# Designing a nanobody against a cyanobacterial addiction module antitoxin

The target is an addiction module antitoxin from Cyanobacteriota.

Target sequence: MIEVRFTLPFIRRLKSLTKRYRKIQSDIQPIIEQLQNGNLIGDQISGLDFPIFKVRAKNSDIPTGKSGGYRVIYQVVSPELILLLLIYAKSDQTDVSLDEIKDAIGKA

Starting nanobody, numbered sequentially along the chain: QVQLVESGGGLVQVGGSLRLSCVVSGSMFDLSNVGWYRQAPGKRREMVADIADDGTIKYAGSVKGRFTISRDNAKKTSYLQMNNVKPEDTGVYYCRLKFLITYWGQGTQVTVSS

Here is the predicted structure of the unmutated complex.
């Protein structure tokens, strides 16, 4: 099992989203389980010194058939440790900048 | 890291009262379900009480009416007020935090004496 840790930047984003989306924790749970099992799901983000991935999660609180959902940004720190850096809803933010990711790493 | 520290355990007489506390380090407390579980020697760990992040409360039937769970999000603390305790309440009481991942405290011993 790989340890998955929640960083302060991730928790802050999650707290904000939880106010609007009641099912967010159940929507994110499958991603946590995949990562704990060593499945590095999603796409690696280029241009960073560390292995950083972006993965999609469904948003059960929005209408069926609407594209979007959440994006989770995570860092592989070691073979035994993954840090969840950021989460955002696609409806709130089209993408995440390298500066936002670098800031989250520094605050992680 | 998430750490859970239980306190308030000890020796209590039958019919007496005891208050357990669980202080949680970290910023995820207010998003989490907090529960109290207990384990007597030779038995499985069983749920005693649970309070969800939205305030929804559940109790085991054996403690309903006698125990009260509460939470203080500002202090990142959960309380278990144990009233009218019985010998069968003896055991190690564990704090449980559920925030996508389950976290456990070290436990605090409660011993009910006649």
């Amino acid at each position: 099992m790989i340890e998955v840790r929640f960083t302060l930047p991730f928790i802050r984003r999650l707290k904000s989203l939880t106010k609007r989306y009641r099912k967010i924790q159940s929507d994110i749970q499958p991603i946590i389980e995949q990562l704990q099992n060593g499945n590095l799901i999603g796409d690696q983000i280029s241009g960073l010194d560390f292995p950083i991935f972006k993965v999609r999660a469904k948003n059960s609180d929005i209408p069926t058939g609407k594209s979007g959902g959440y994006r989770v940004i995570y860092q592989v720190v070691s073979p035994e440790l993954i840090l969840l850096l950021l989460i955002y809803a696609k409806s709130d933010q089209t993408d995440v900048s390298l500066d936002e990711i670098k800031d989250a790493i520094g605050k992680a | 890291q998430v750490q859970l520290v239980e306190s308030g355990g000890g020796l209590v007489q039958v019919g007496g009262s005891l208050r357990l506390s669980c202080v949680v380090s970290g910023s995820m407390f207010d998003l989490s379900n907090v529960g109290w579980y207990r384990q007597a020697p030779g038995k499985r760990r069983e749920m005693v009480a649970d309070i969800a992040d939205d305030g929804t409360i559940k109790y085991a039937g054996s403690v309903k009416g006698r125990f009260t769970i509460s939470r203080d999000n500002a202090k990142k603390t959960s309380y278990l007020q144990m009233n009218n305790v019985k010998p069968e309440d003896t055991g190690v009481y564990y704090c449980r935090l559920k925030f996508l991942i389950t976290y456990w405290g070290q436990g605090t011993q409660v011993t009910v004496s006649s």

All structures and effects on binding described here were computed, and none has been tested by experiment.

## 1. Leucine 31 to asparagine

The binder's Leu31, in CDR1, lay against the target's helical Leu14, Lys15 and Thr18, and its backbone hydrogen-bonded to Gln25. With asparagine there, the binder was expected to bind less tightly, and no reliable pose emerged. Asparagine is close to leucine in size, but its polar amide was probably a poor partner for this largely nonpolar patch.

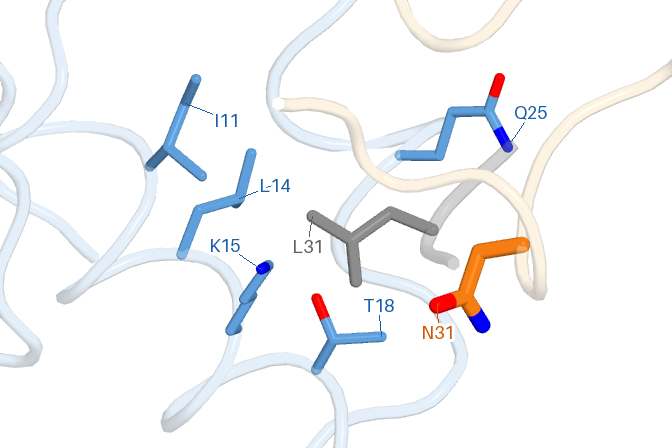
Leucine 31 to asparagine beside the target's Leu14, Lys15 and Thr18, with the old side chain gray, the new one orange and target residues blue. These views use one predicted model apiece and draw its polar contacts as dashes; the text goes by what most predictions agree on, which may be fewer bonds.

## 2. Leucine 31 to phenylalanine

The same leucine, resting on the target's Leu14, Lys15 and Thr18, became phenylalanine. The predicted verdict was strongly destabilizing for binding, and the binder's placement was uncertain. Hydrophobicity alone seemed insufficient, perhaps because a broad, rigid ring could not fit where leucine had.

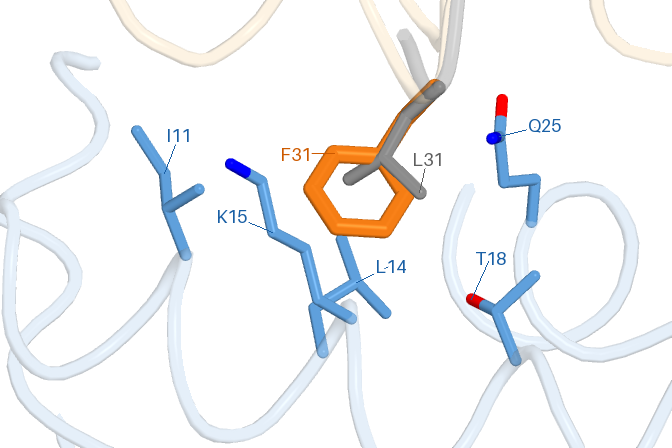
Leucine 31 to phenylalanine, overlaid on the earlier design's pose, near the target's Leu14, Lys15 and Thr18.

## 3. Leucine 31 to proline

Proline came next, replacing the leucine that touched the target helix and made a backbone hydrogen bond to Gln25. Next to the best design so far, this variant was predicted to bind worse, and it lacked a trustworthy pose. Proline has little reach, restricts the backbone and has no amide hydrogen, any of which could have mattered.

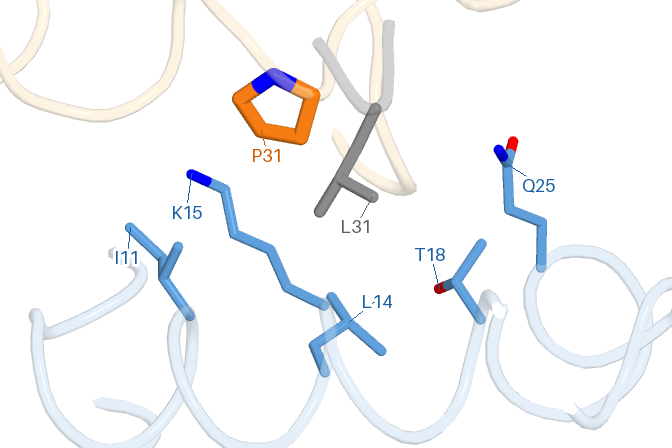
Leucine 31 to proline, with the target's Leu14, Lys15, Thr18 and Gln25.

## 4. Leucine 100 to glycine

In CDR3, the binder's Leu100 touched the target's Phe6, Gln25 and Gln29, with a backbone hydrogen bond to Gln29. With glycine in its place, weaker binding was expected, and the complex could not be modeled with confidence. Removing the side chain presumably left nonpolar surface uncovered and loosened the loop.

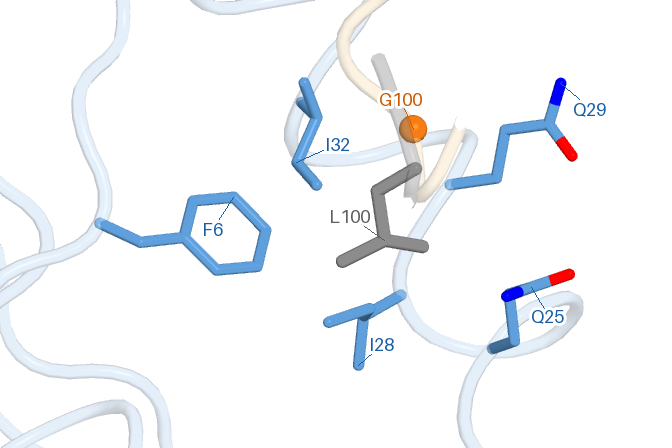
Leucine 100 to glycine, with the target's Phe6, Gln25 and Gln29.

## 5. Leucine 100 to asparagine

Asparagine then replaced the leucine lying among the target's Phe6, Gln25 and Gln29. The change was computed to destabilize binding severely, again without a dependable pose. The neighboring glutamines might suggest a polar site, but leucine had probably been using their carbon stems and the Phe6 ring, where an amide would shed water for little return.

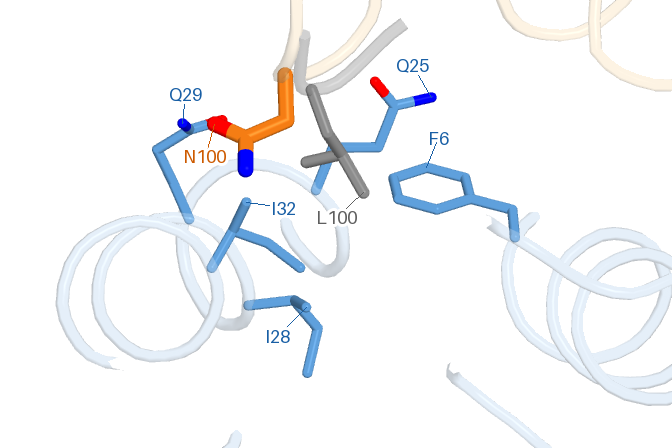
Leucine 100 to asparagine, superposed on the earlier design's pose, among the target's Phe6, Gln25 and Gln29.

## 6. Aspartate 53 to asparagine

The binder's Asp53, in CDR2, had no persistent contact with the target. Compared with the best design so far, the asparagine variant was predicted to bind better, and it was carried forward. Asn53 made no lasting contact either, so the contacts did not explain the gain. Removing a negative charge may have acted indirectly.

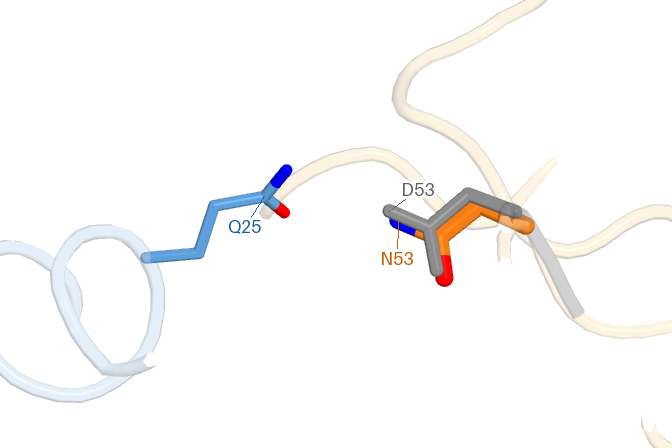
Aspartate 53 to asparagine, with the target's Gln25.

## 7. Leucine 31 to valine

With Asn53 now in place, Leu31 still met the target's Leu14, Lys15 and Thr18. With valine at 31, the binder was expected to bind far less tightly, and no convincing pose was found. Valine is shorter and branches right beside the backbone, so it probably could not reach the surface that leucine covered.

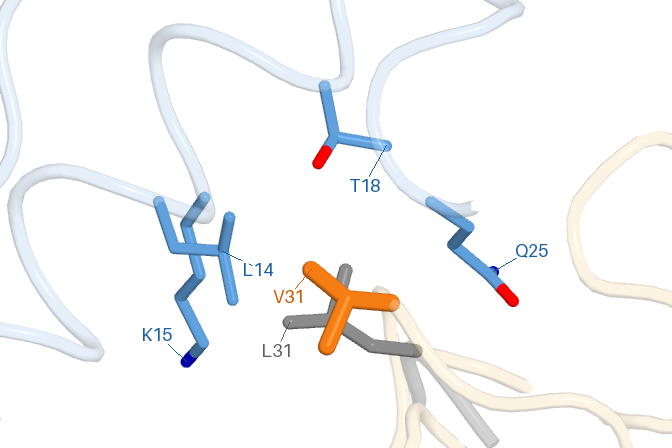
Leucine 31 to valine, facing the target's Leu14, Lys15 and Thr18.

## 8. Isoleucine 101 to leucine

The binder's Ile101, in CDR3, bridged the target's Phe6, on a strand, and Ile32, on a helix. Changing it to leucine was predicted to destabilize binding. Leu101 touched only the strand, at Val4, Arg5 and Phe6. The hydrogen bond from binder Gln1 to target Arg5 disappeared, as did the salt bridge from binder Asp30 to target Lys15 and Phe99's contact with Phe6. Moving the branch point apparently cost the hold on the helix.

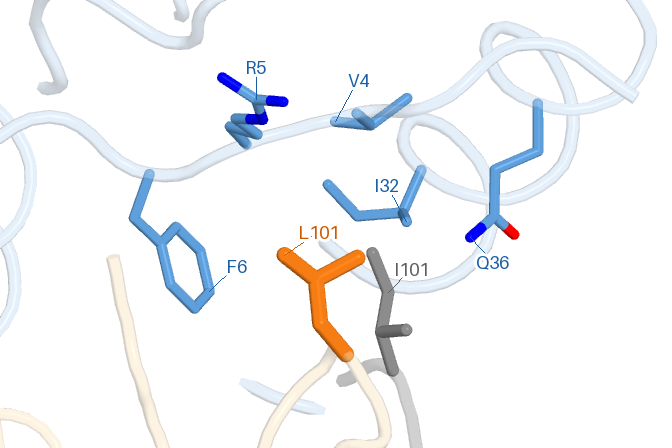
Isoleucine 101 to leucine, with the target's Val4, Arg5, Phe6 and Ile32.

## 9. Serine 27 to tryptophan

The binder's Ser27, in CDR1, made a backbone hydrogen bond to the target's Lys15. Against the best design so far, the tryptophan variant was predicted to bind much worse. The indole lay against Phe6, Ile11 and Lys15, but the backbone bond was gone. So were the binder's links from Asp30 to Lys15, Leu31 to Leu14 and Gln1 to Arg5. The large ring likely gained its contacts by displacing the loop.

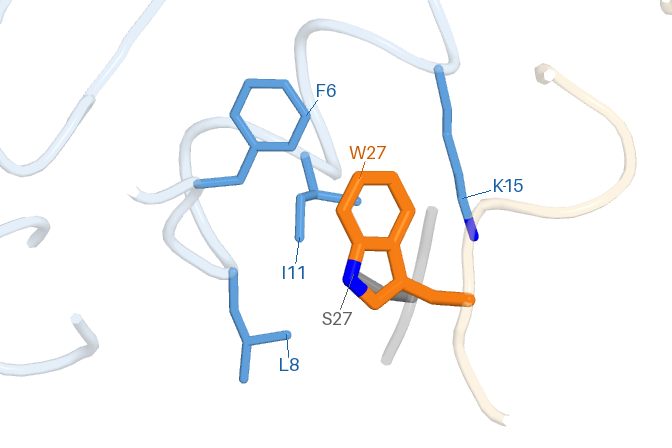
Serine 27 to tryptophan, with the target's Phe6, Ile11 and Lys15.

## 10. Serine 27 to arginine

The same serine, bonded through its backbone to the target's Lys15, became arginine. This binder was expected to bind much less tightly. Arg27 reached the target's Leu8 but lost the backbone bond, while Leu31 left Leu14 and Gln1 no longer bonded to Arg5. A long side chain may have unsettled the loop, and a positive charge near Lys15 was unlikely to help.

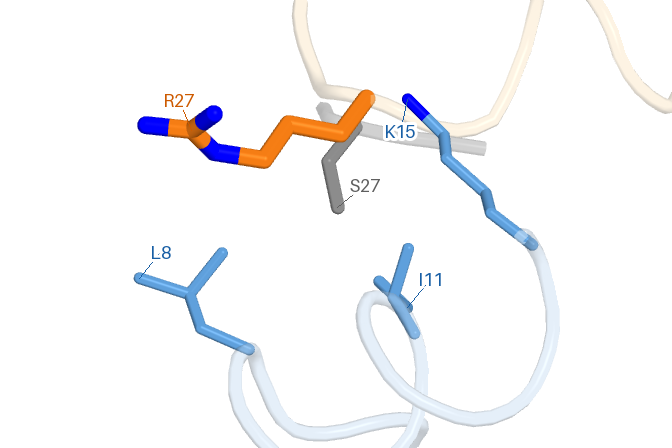
Serine 27 to arginine, near the target's Leu8, Ile11 and Lys15.

## 11. Isoleucine 101 to phenylalanine

Phenylalanine replaced the isoleucine spanning the target's Phe6 and Ile32. The computed effect was destabilizing for binding. Phe101 lay along the helix at Ile32 and Gln36 and gave up Phe6, and the bond between binder Gln1 and target Arg5 was lost. Leucine had kept only the strand and phenylalanine only the helix, suggesting that isoleucine's value lay in touching both.

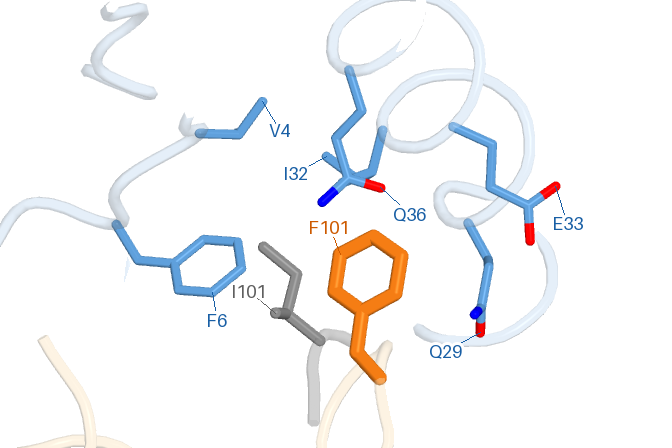
Isoleucine 101 to phenylalanine, with the target's Phe6, Ile32 and Gln36.

## 12. Serine 27 to glycine

Ser27, whose link to the target's Lys15 ran through its backbone, was changed to glycine. Next to the best design so far, the variant was predicted to bind far worse. Gly27 kept no stable contact, and the binder's Asp30 lost its salt bridge to Lys15. Even a backbone bond can depend on a side chain, and glycine probably left the loop too flexible to hold it.

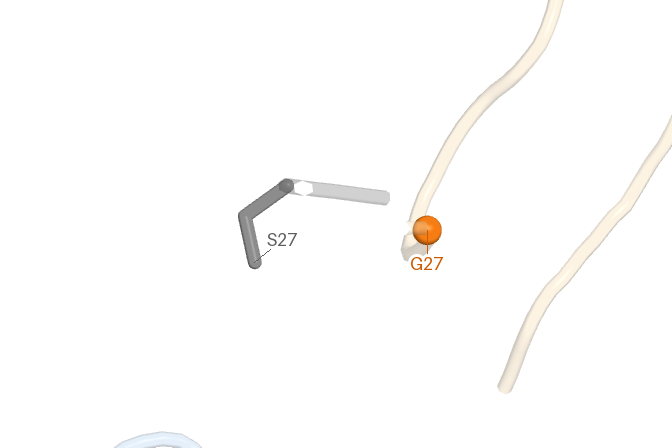
Serine 27 to glycine, with the old binder laid onto the new pose and no target residue near enough to draw.

## 13. Leucine 100 to isoleucine

In the best design so far, Leu100 touched the target's Phe6, Gln25 and Ile28, and its backbone bonded to Gln29. With isoleucine, the binder was expected to bind about as tightly, and leucine was retained. Ile100 nestled against Gln25, Ile28, Gln29 and Ile32, without the Phe6 contact or the backbone bond, and binder Gln1 lost its bond to Arg5. The added helix packing may have offset the losses, consistent with a site that accepts aliphatic side chains of this size.

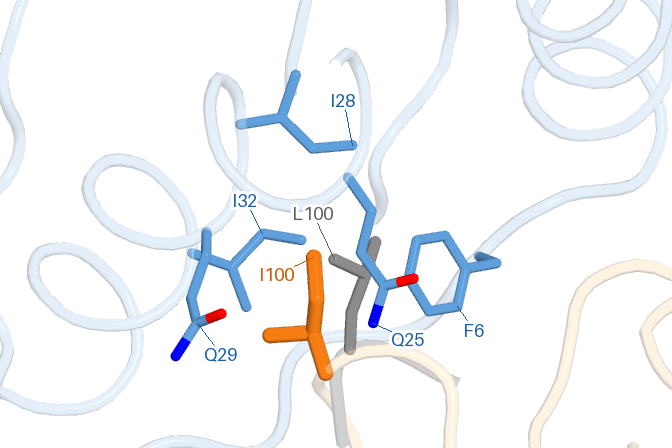
Leucine 100 to isoleucine, with the target's Phe6, Gln25, Ile28, Gln29 and Ile32.

## 14. Methionine 28 to glycine

The binder's Met28, in CDR1, rested on the target's Ile11. Changing it to glycine was predicted to be highly destabilizing for binding, and left the pose unresolved. That was a large cost for a modest contact, so methionine may also have supported the loop's shape, or glycine may have added too much flexibility.

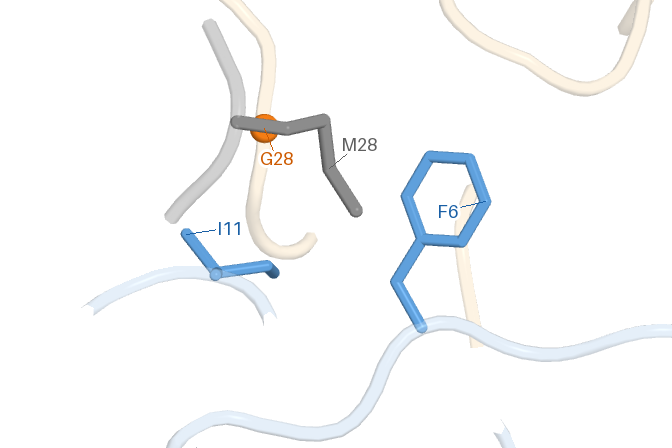
Methionine 28 to glycine, beside the target's Phe6 and Ile11.

## 15. Phenylalanine 99 to tyrosine

The binder's Phe99, in CDR3, sat among the target's Phe6, Ile11, Leu14 and Gln25. Relative to the best design so far, the tyrosine variant was predicted to bind worse. Tyr99 kept only Leu14 and Gln25, and the binder's Ile101 came away from Ile32. The added hydroxyl was probably hard to accommodate in this mostly hydrophobic pocket and shifted the ring.

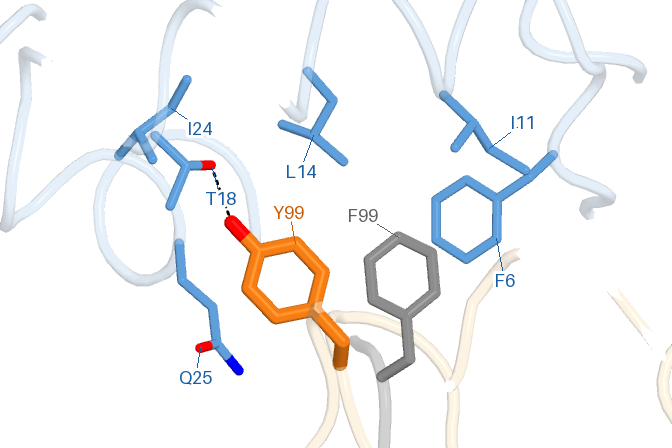
Phenylalanine 99 to tyrosine, among the target's Phe6, Ile11, Leu14 and Gln25.

## 16. Leucine 31 to methionine

Methionine replaced the leucine that covered the target's Leu14, Lys15 and Thr18 and bonded to Gln25. The binder was expected to bind less tightly. Met31 touched only Lys15, and the binder also lost its links from Asp30 to Lys15, Phe99 to Phe6 and Ile101 to Ile32. With losses in both loops, leucine's forked shape seemed to help seat the whole binder in a way that a flexible, unbranched chain could not.

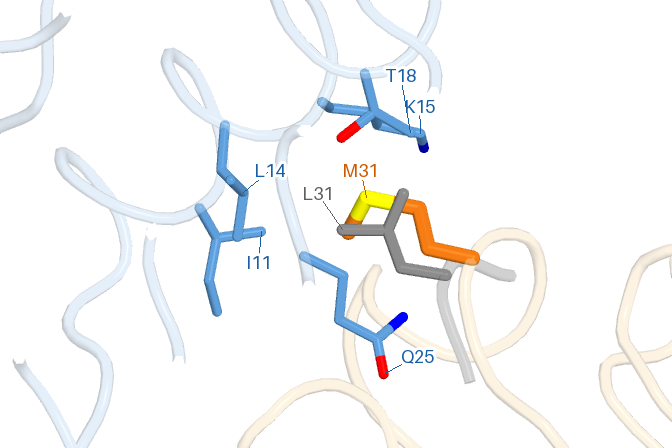
Leucine 31 to methionine, with the target's Leu14, Lys15, Thr18 and Gln25.

## 17. Serine 27 to threonine

Threonine replaced Ser27, whose only interaction was the backbone bond to the target's Lys15. The change was predicted to stabilize binding greatly, and it was kept. Thr27 preserved that bond and added contact with the target's Leu8, while the binder's Ile101 picked up Gln36, although Gln1 lost its bond to Arg5. The extra methyl group probably supplied packing and steadied the loop without crowding it. Arginine had also reached Leu8, but without keeping the backbone bond.

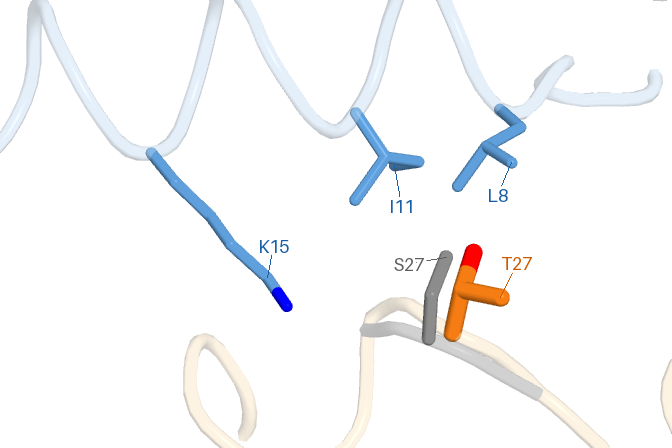
Serine 27 to threonine, with the target's Leu8, Ile11 and Lys15.

## What the predictions favor

The best design overall carried two changes, aspartate 53 to asparagine and serine 27 to threonine. It was predicted to bind far better than the starting nanobody, with a confidently modeled interface.

Final sequence: QVQLVESGGGLVQVGGSLRLSCVVSGTMFDLSNVGWYRQAPGKRREMVADIANDGTIKYAGSVKGRFTISRDNAKKTSYLQMNNVKPEDTGVYYCRLKFLITYWGQGTQVTVSS

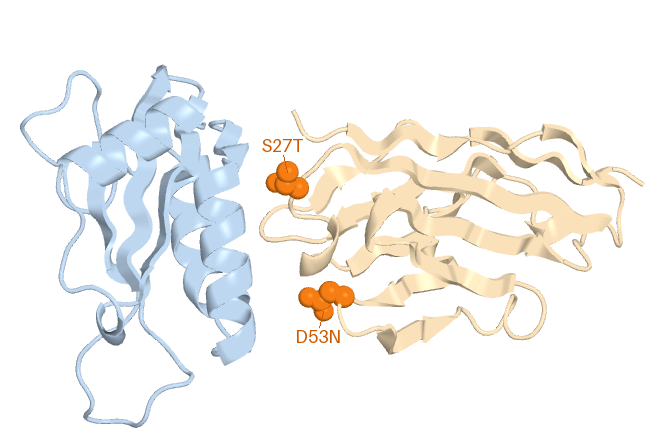
The final complex, with the target pale blue, the binder pale orange and the side chains that differ from the start as orange spheres.

In CDR3, the predictions favored three closely fitted hydrophobic side chains around the target's Phe6. Position 99 preferred phenylalanine to tyrosine, reaching Ile11 and Leu14 as well. Position 100 accepted leucine or isoleucine against the helix bearing Gln25 and Ile32. Position 101 did best with isoleucine, spanning the target's strand and that helix.

In CDR1, they favored threonine at 27, small enough to touch the target's Leu8 while keeping the backbone bond to Lys15, and leucine at 31, against Leu14, Lys15 and Thr18. Asp30's salt bridge to Lys15 persisted in the final design, though that residue was never varied. Methionine was preferable to glycine at 28, and asparagine to aspartate at 53, away from direct contact. The bond from binder Gln1 to target Arg5 appeared dispensable.

The predictions argued against glycine at 27, 28 or 100, polar amides at 31 or 100, large side chains at 27, and hydrophobic replacements of a different shape at 31 or 101. On this target, new contacts appeared to help only when the existing fit of both loops survived.